Scientist: The target is large ribosomal subunit protein uL14 from Nautilia profundicola: MIQPFTRLKVADNSGAKEIMCIKVLGGSKRRYASVGDIIVASVKKALPNGKIKKGQVVKAVIVRTKKEVQRENGSLIRFDDNAAVIIDAKKEPIGTRIFGPIAREVRYEGFQKITSLAPEVL

The starting nanobody, numbered sequentially like the target, is: QLQLVESGGGLVQAGGSMRLSCAASGFNDNTLVGWHRQAPGKQRELVAKILGSTTDYDDSVKGRFTISRDNTKNTVYLQMNSLKVEDTAVYYCAALDIRGGYVSEYWGQGTQVTVSS

Modelled complex:
Amino acid sequence: MIQPFTRLKVADNSGAKEIMCIKVLGGSKRRYASVGDIIVASVKKALPNGKIKKGQVVKAVIVRTKKEVQRENGSLIRFDDNAAVIIDAKKEPIGTRIFGPIAREVRYEGFQKITSLAPEVL
Amino acid sequence: QLQLVESGGGLVQAGGSMRLSCAASGFNDNTLVGWHRQAPGKQRELVAKILGSTTDYDDSVKGRFTISRDNTKNTVYLQMNSLKVEDTAVYYCAALDIRGGYVSEYWGQGTQVTVSS
Repeated sequence: MIQPFTRLKVADNSGAKEIMCIKVLGGSKRRYASVGDIIVASVKKALPNGKIKKGQVVKAVIVRTKKEVQRENGSLIRFDDNAAVIIDAKKEPIGTRIFGPIAREVRYEGFQKITSLAPEVL
Repeated sequence: QLQLVESGGGLVQAGGSMRLSCAASGFNDNTLVGWHRQAPGKQRELVAKILGSTTDYDDSVKGRFTISRDNTKNTVYLQMNSLKVEDTAVYYCAALDIRGGYVSEYWGQGTQVTVSS
């Protein structure tokens, strides 16, 4: 489950490698985030000399979760990790490449460019 | 920079109560404080968090644990009632201090809670 203190892998080439959720966006009653949701996060690991620095606050969209996601046909999907893609204020990816598969819910939530950059959409 | 000091841990019988304290040099309205626990052989887990007046709990402790804040003492408390043997763990206080587009993360040293049957 994605909530404050949850650590996530960064699934792009933005320069951030790991982030930690500090806030779940999408309303005052939101306890947890899932695929396609936006979080505010702190950068925990980053490449040296990159644009994104350790400790920096970023926005990210969740692209994979370990917790199961239920689809309309009743099937369940889950991933081996929790991962997110860093976005700017216009909800555009900062990186140019997406690593690994991402959930198709990301497209449904309006992140079509992110899904187009991914090697696989599940 | 925050220094977090936990206190209040110890040995308690199942069904009993205990209050943990997390004291710091300065919490503010933008400081998110969480109590975490780590049982032997398990990963550390968040059990309760507080930001301003807003609280939230893991389902395993909801209704039994209460997180609270005393601004006059710069202290966050975890009141633990109806304790179970499964609650035995090292309990850690953690804080996220948000300033100027950056977040700093601070952890206490931990306090042992042992629940005997």

Colleague: Every structure and binding effect we discuss is predicted by computation rather than measured.

Scientist: What happens with T55P in the binder's CDR2, plus I98L and V103A in CDR3?

Colleague: That candidate ranks lower than the start. Ala103 keeps the backbone hydrogen bond to target Gly55 but loses valine's packing against Ile22 and Ser42. Leu98 meets target Ile22 more fully, while position 55 has no lasting contact either way. No single change can be blamed.

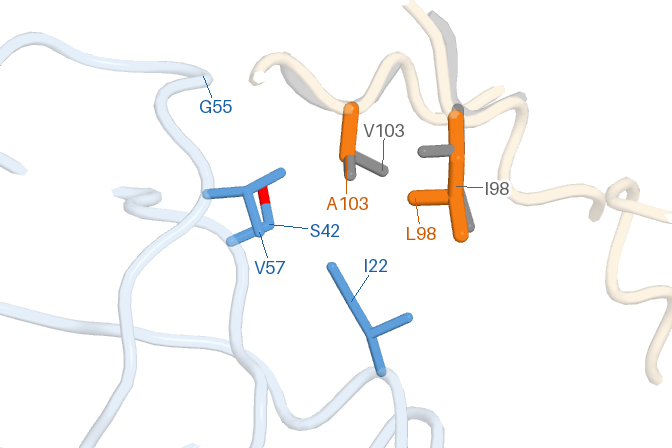
V103A and I98L beside target Ile22, Ser42 and Gly55, with old side chains gray, new ones orange and target residues blue. Here and below, any dashes link polar atoms that lie close in one sampled model; the discussion ignores those that don't recur across predictions.

Scientist: And V103A alone?

Colleague: It is predicted to bind better and becomes the working design. The bond to target Gly55 stays, and binder Leu32 and Ile98 now rest against target Ile22. A smaller side chain may let these neighbors settle closer.

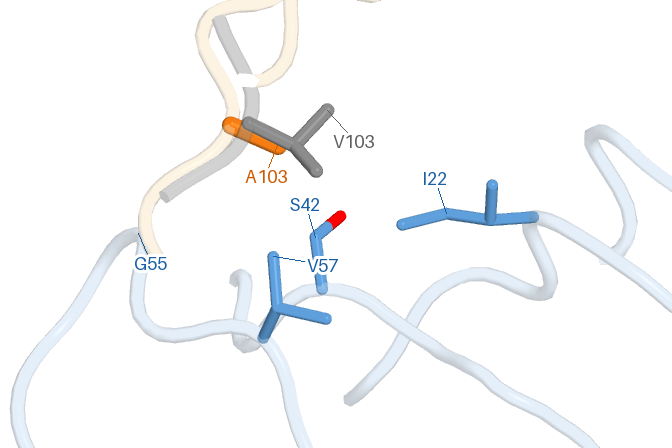
V103A with target Ile22, Ser42, Gly55 and Val57.

Scientist: Suppose we add Y57E in CDR2, with I98L and Y102L in CDR3?

Colleague: The combination underperforms in silico. Glu57 and Leu98 preserve their predecessors' contacts, but Leu102 touches only target Gly55, where tyrosine also covers Gln56. Hydrogen bonds to target Gln3 and Val57 disappear too, which may contribute.

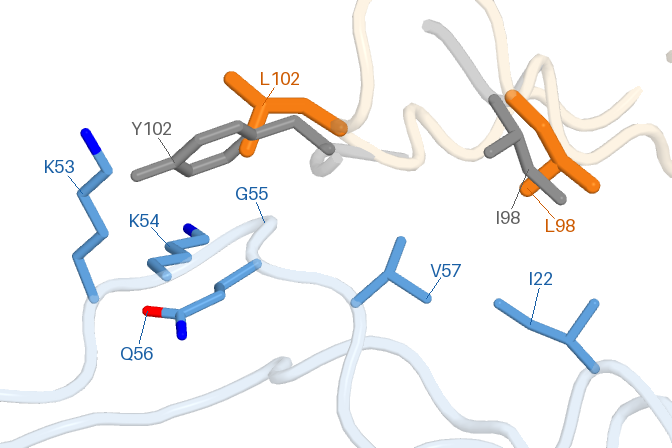
Y102L and I98L near target Ile22, Gly55, Gln56 and Val57.

Scientist: How does G101N in CDR3 fare?

Colleague: It is predicted to be deleterious. Asparagine keeps glycine's backbone bond to target Val57, but binder Leu32 leaves target Ile22, and contacts with target Arg31 thin out. The cost seems to arise away from the change.

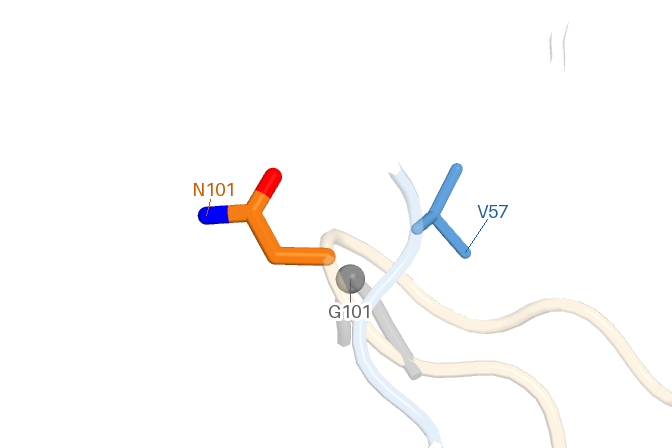
G101N beside target Val57.

Scientist: What about shortening the CDR3 acid with E105D?

Colleague: That is predicted to be neutral, so Glu105 stays. Either acid forms salt bridges with target Arg7 and Lys44 and touches Met20, suggesting that chain length matters little while the charge can reach.

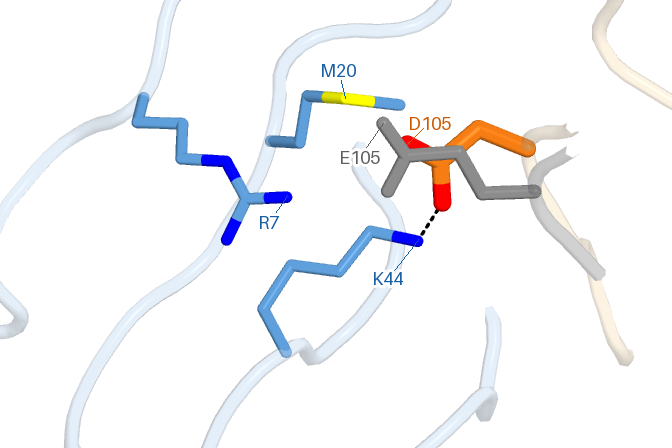
E105D with target Arg7, Met20 and Lys44.

Scientist: And S53T in CDR2?

Colleague: It ranks about level and isn't kept. Neither serine nor threonine steadily engages the target, so the extra methyl has no obvious partner.

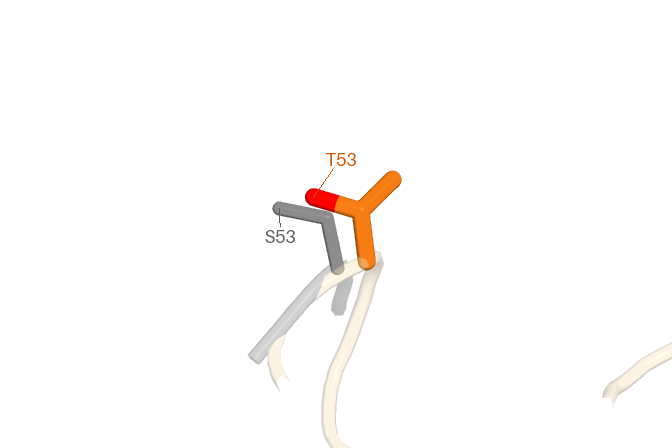
S53T, with no target residue near enough to draw.

Scientist: What does A94V do at the base of CDR3?

Colleague: It makes a slightly poorer predicted binder. Both residues lie against target Phe5, and binder Lys49 even gains packing, so the contacts don't explain the dip.

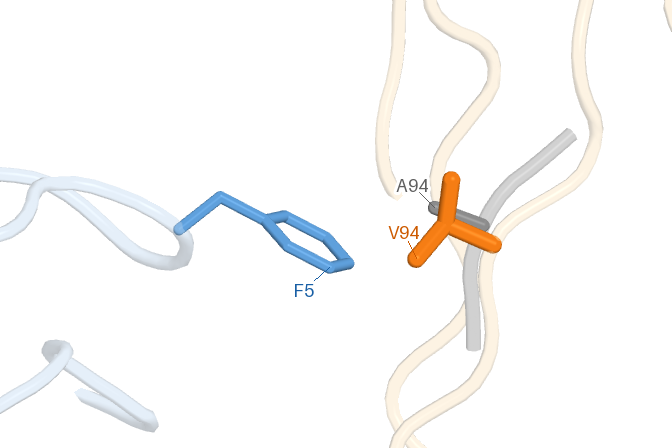
A94V beside target Phe5.

Scientist: How about a large ring in CDR3, I98W?

Colleague: The ranking hardly moves, and Ile98 stays. Tryptophan meets target Ile22 as isoleucine does. Binder Trp107 gains target Phe5, perhaps offsetting contacts lost by binder Leu32 and Lys49.

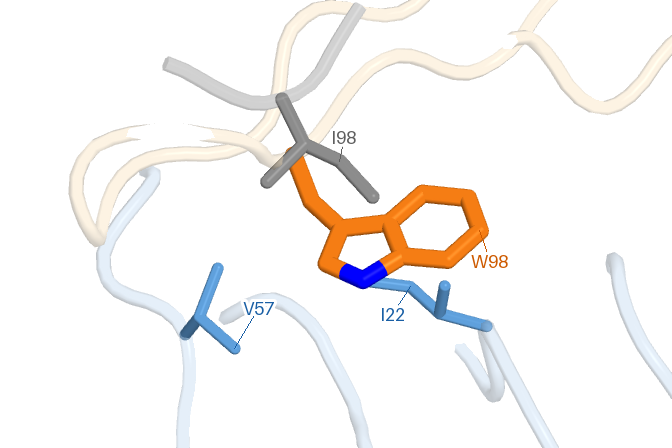
I98W with target Ile22 and Val57.

Scientist: What of K49V in CDR2, together with A94L and L96K in CDR3?

Colleague: This candidate is predicted to bind far worse, and it docks differently. Position 49 loses its hydrogen bond to target Gln3, 94 leaves target Phe5, and 96 leaves target Met20. Extra bulk and a charge may suit that hydrophobic patch poorly, though the changes can't be separated.

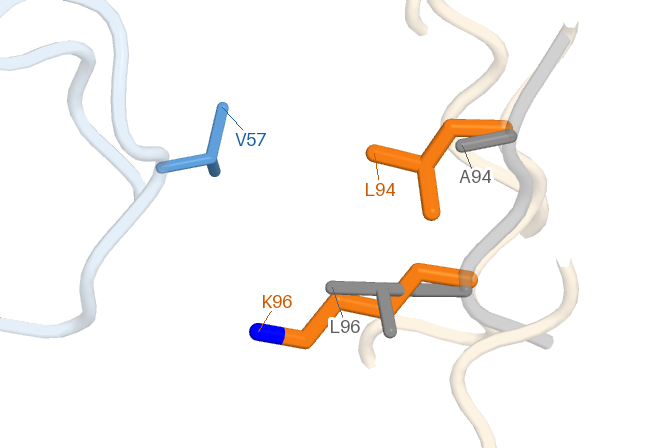
L96K and A94L near target Val57, with the old binder laid onto the new pose.

Scientist: Back in CDR3, what about I98F?

Colleague: It ranks lower. Phenylalanine retains isoleucine's contact with target Ile22, and the larger tryptophan is tolerated, so neither contacts nor size explain this.

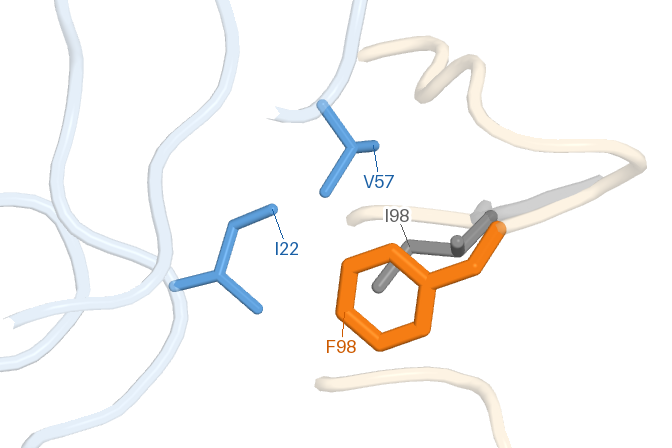
I98F with target Ile22 and Val57.

Scientist: And N28T in CDR1, combined with L96I and G101N?

Colleague: Together they rank slightly higher, and all enter the working design. Leu96 touches only target Met20 at this stage, whereas Ile96 spans Phe5, Met20 and Ile22. Position 28 has no stable contact, and 101 keeps its backbone bond. Since G101N alone underperforms, broader hydrophobic packing is a plausible cause, but L96I is never isolated.

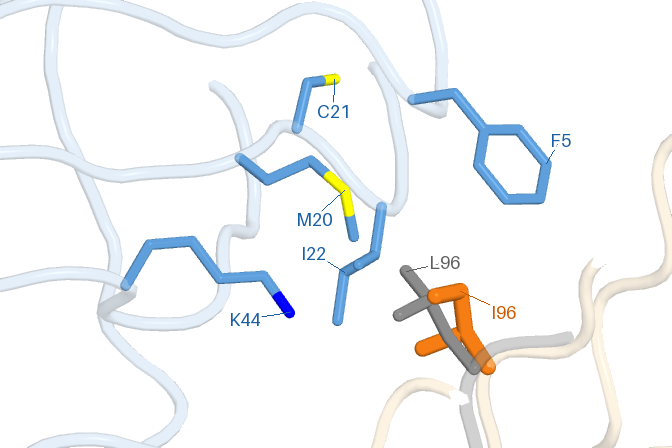
L96I among target Phe5, Met20 and Ile22.

Scientist: What does removing a side chain with S53G do?

Colleague: Its predicted effect is neutral, so Ser53 remains. Binder Leu32 regains target Pro4, but position 53 still has no steady partner.

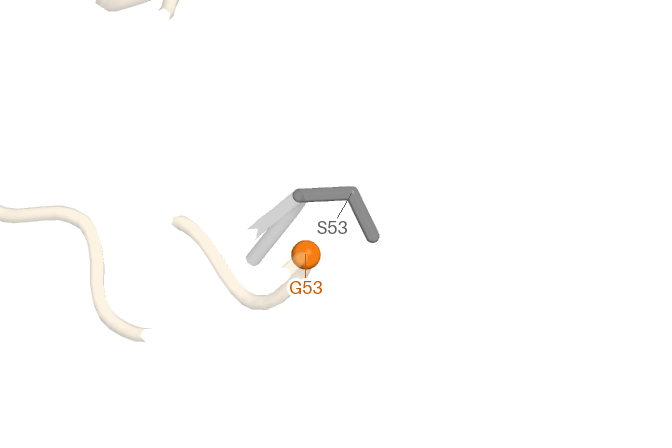
S53G, with no target residue within drawing range.

Scientist: How does D56Q in CDR2 compare?

Colleague: It is a poorer predicted binder. Aspartate's salt bridge to target Arg31 gives way to a hydrogen bond with the Arg30 backbone, and binder Tyr57 loses its own bond to Arg31. A neutral amide apparently can't replace the charge pair.

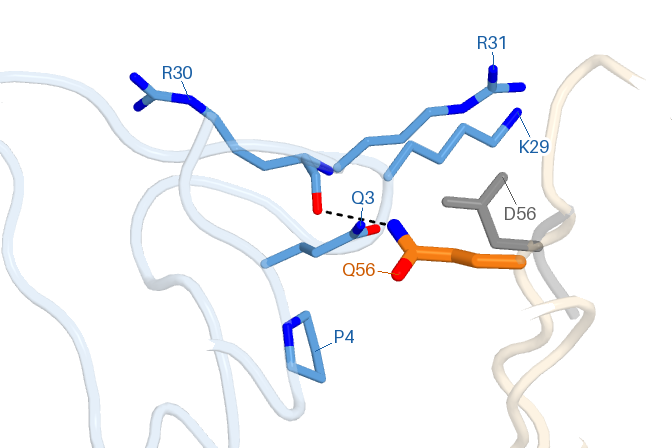
D56Q near target Arg30 and Arg31.

Scientist: And Y102W in CDR3?

Colleague: It ranks about the same, leaving Tyr102 in place. The larger ring adds target Lys53 to Gly55 and Gln56, but losses elsewhere at target Arg31 and Met20 may cancel that gain.

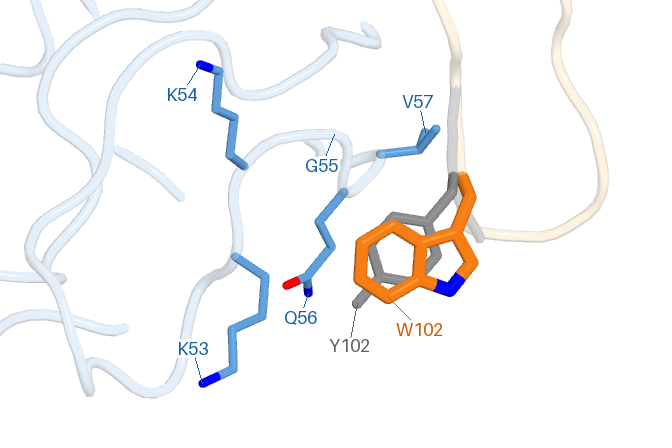
Y102W alongside target Lys53, Gly55 and Gln56.

Scientist: What comes of Y57V, I98L and N101Y together?

Colleague: They are predicted to be deleterious, and the binder shifts. Tyr101 bonds to target Lys23 instead of target Val57, Leu98 moves from target Ile22 to Pro4, and binder positions 56 and 57 lose their polar links to target Arg31. Which change drives the shift is unclear.

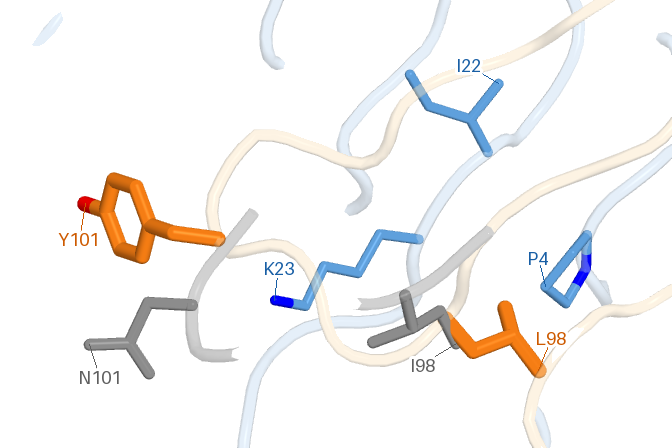
N101Y and I98L near target Pro4, Ile22 and Lys23, with the old binder superimposed on the new pose.

Scientist: What about A103Y in CDR3?

Colleague: It ranks far lower. Tyrosine lies against target Ile22, Lys23 and Val40, but the binder is displaced, losing alanine's backbone bond to target Gly55 and Asp56's salt bridge. As alanine also outperforms valine here, this site probably has little room.

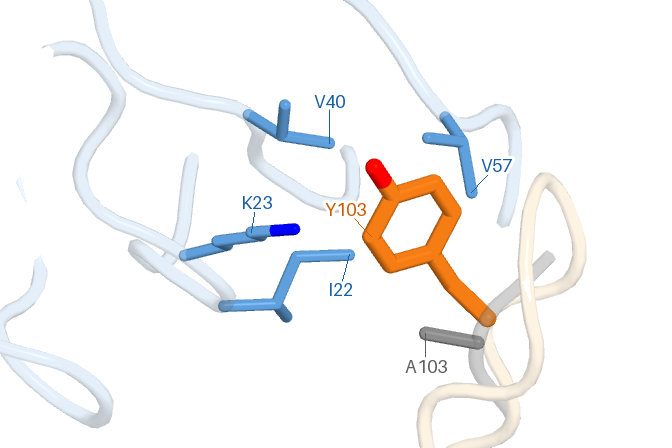
A103Y near target Ile22, Lys23 and Val40, with the old binder overlaid on the new pose.

Scientist: And L51F in CDR2?

Colleague: It outperforms the working design in silico and is carried forward. Leucine has no consistent contact, while phenylalanine grazes target Ile22. The ring may extend the hydrophobic interface, though such light contact is thin evidence.

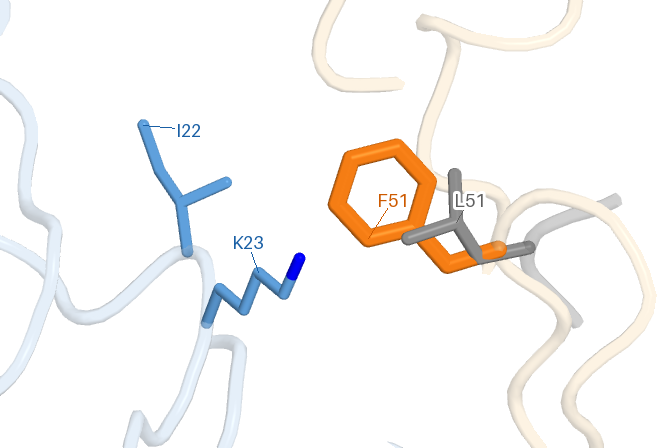
L51F beside target Ile22 and Lys23.

Scientist: What does Y57V do by itself?

Colleague: It is predicted to be slightly beneficial and is kept. Both residues hydrogen-bond to target Arg31 through the backbone, which needs no ring. The contacts don't account for the gain.

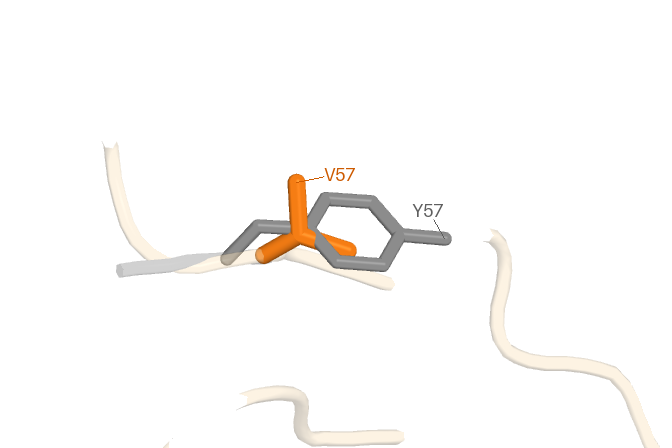
Y57V, with no target residue close enough to show.

Scientist: Which design is best overall?

Colleague: The one carrying N28T, L51F, Y57V, L96I, G101N and V103A. It ranks far above the start, with a confidently predicted interface: QLQLVESGGGLVQAGGSMRLSCAASGFTDNTLVGWHRQAPGKQRELVAKIFGSTTDVDDSVKGRFTISRDNTKNTVYLQMNSLKVEDTAVYYCAAIDIRGNYASEYWGQGTQVTVSS

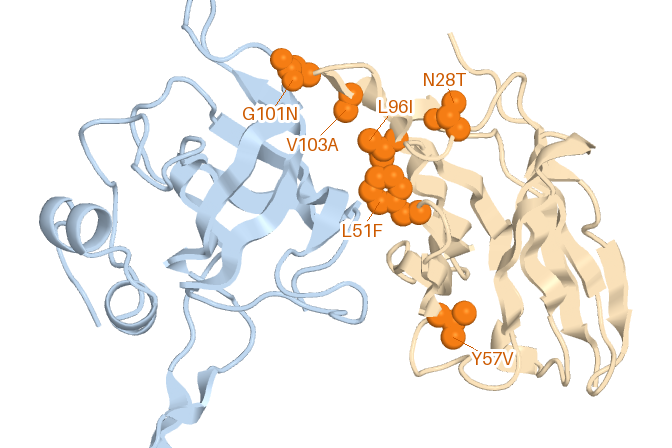
The final complex, with the target pale blue, the binder pale orange and side chains that differ from the start as orange spheres.

Scientist: So what does this target want from a binder?

Colleague: The predictions favor hydrophobic cover over target Phe5, Met20 and Ile22, supplied by binder Leu32, Leu46, Ala94, Ile96 and Ile98. In the final model, binder Phe51 extends that cover across target Ile22 and Lys23. CDR3 positions 101 and 103 make backbone bonds to target Val57 and Gly55, with an aromatic residue suiting 102 and a small one favored at 103.

Around this core, the models favor acids facing the target's positive charges: binder Asp56 and Asp59 at Arg31, and either acid at 105 for Arg7 and Lys44. Binder Lys49 adds a hydrogen bond to target Gln3. They disfavor bulk at 103 and, mildly, at 94, phenylalanine at 98, losing the charge at 56, and possibly placing a charge at 96.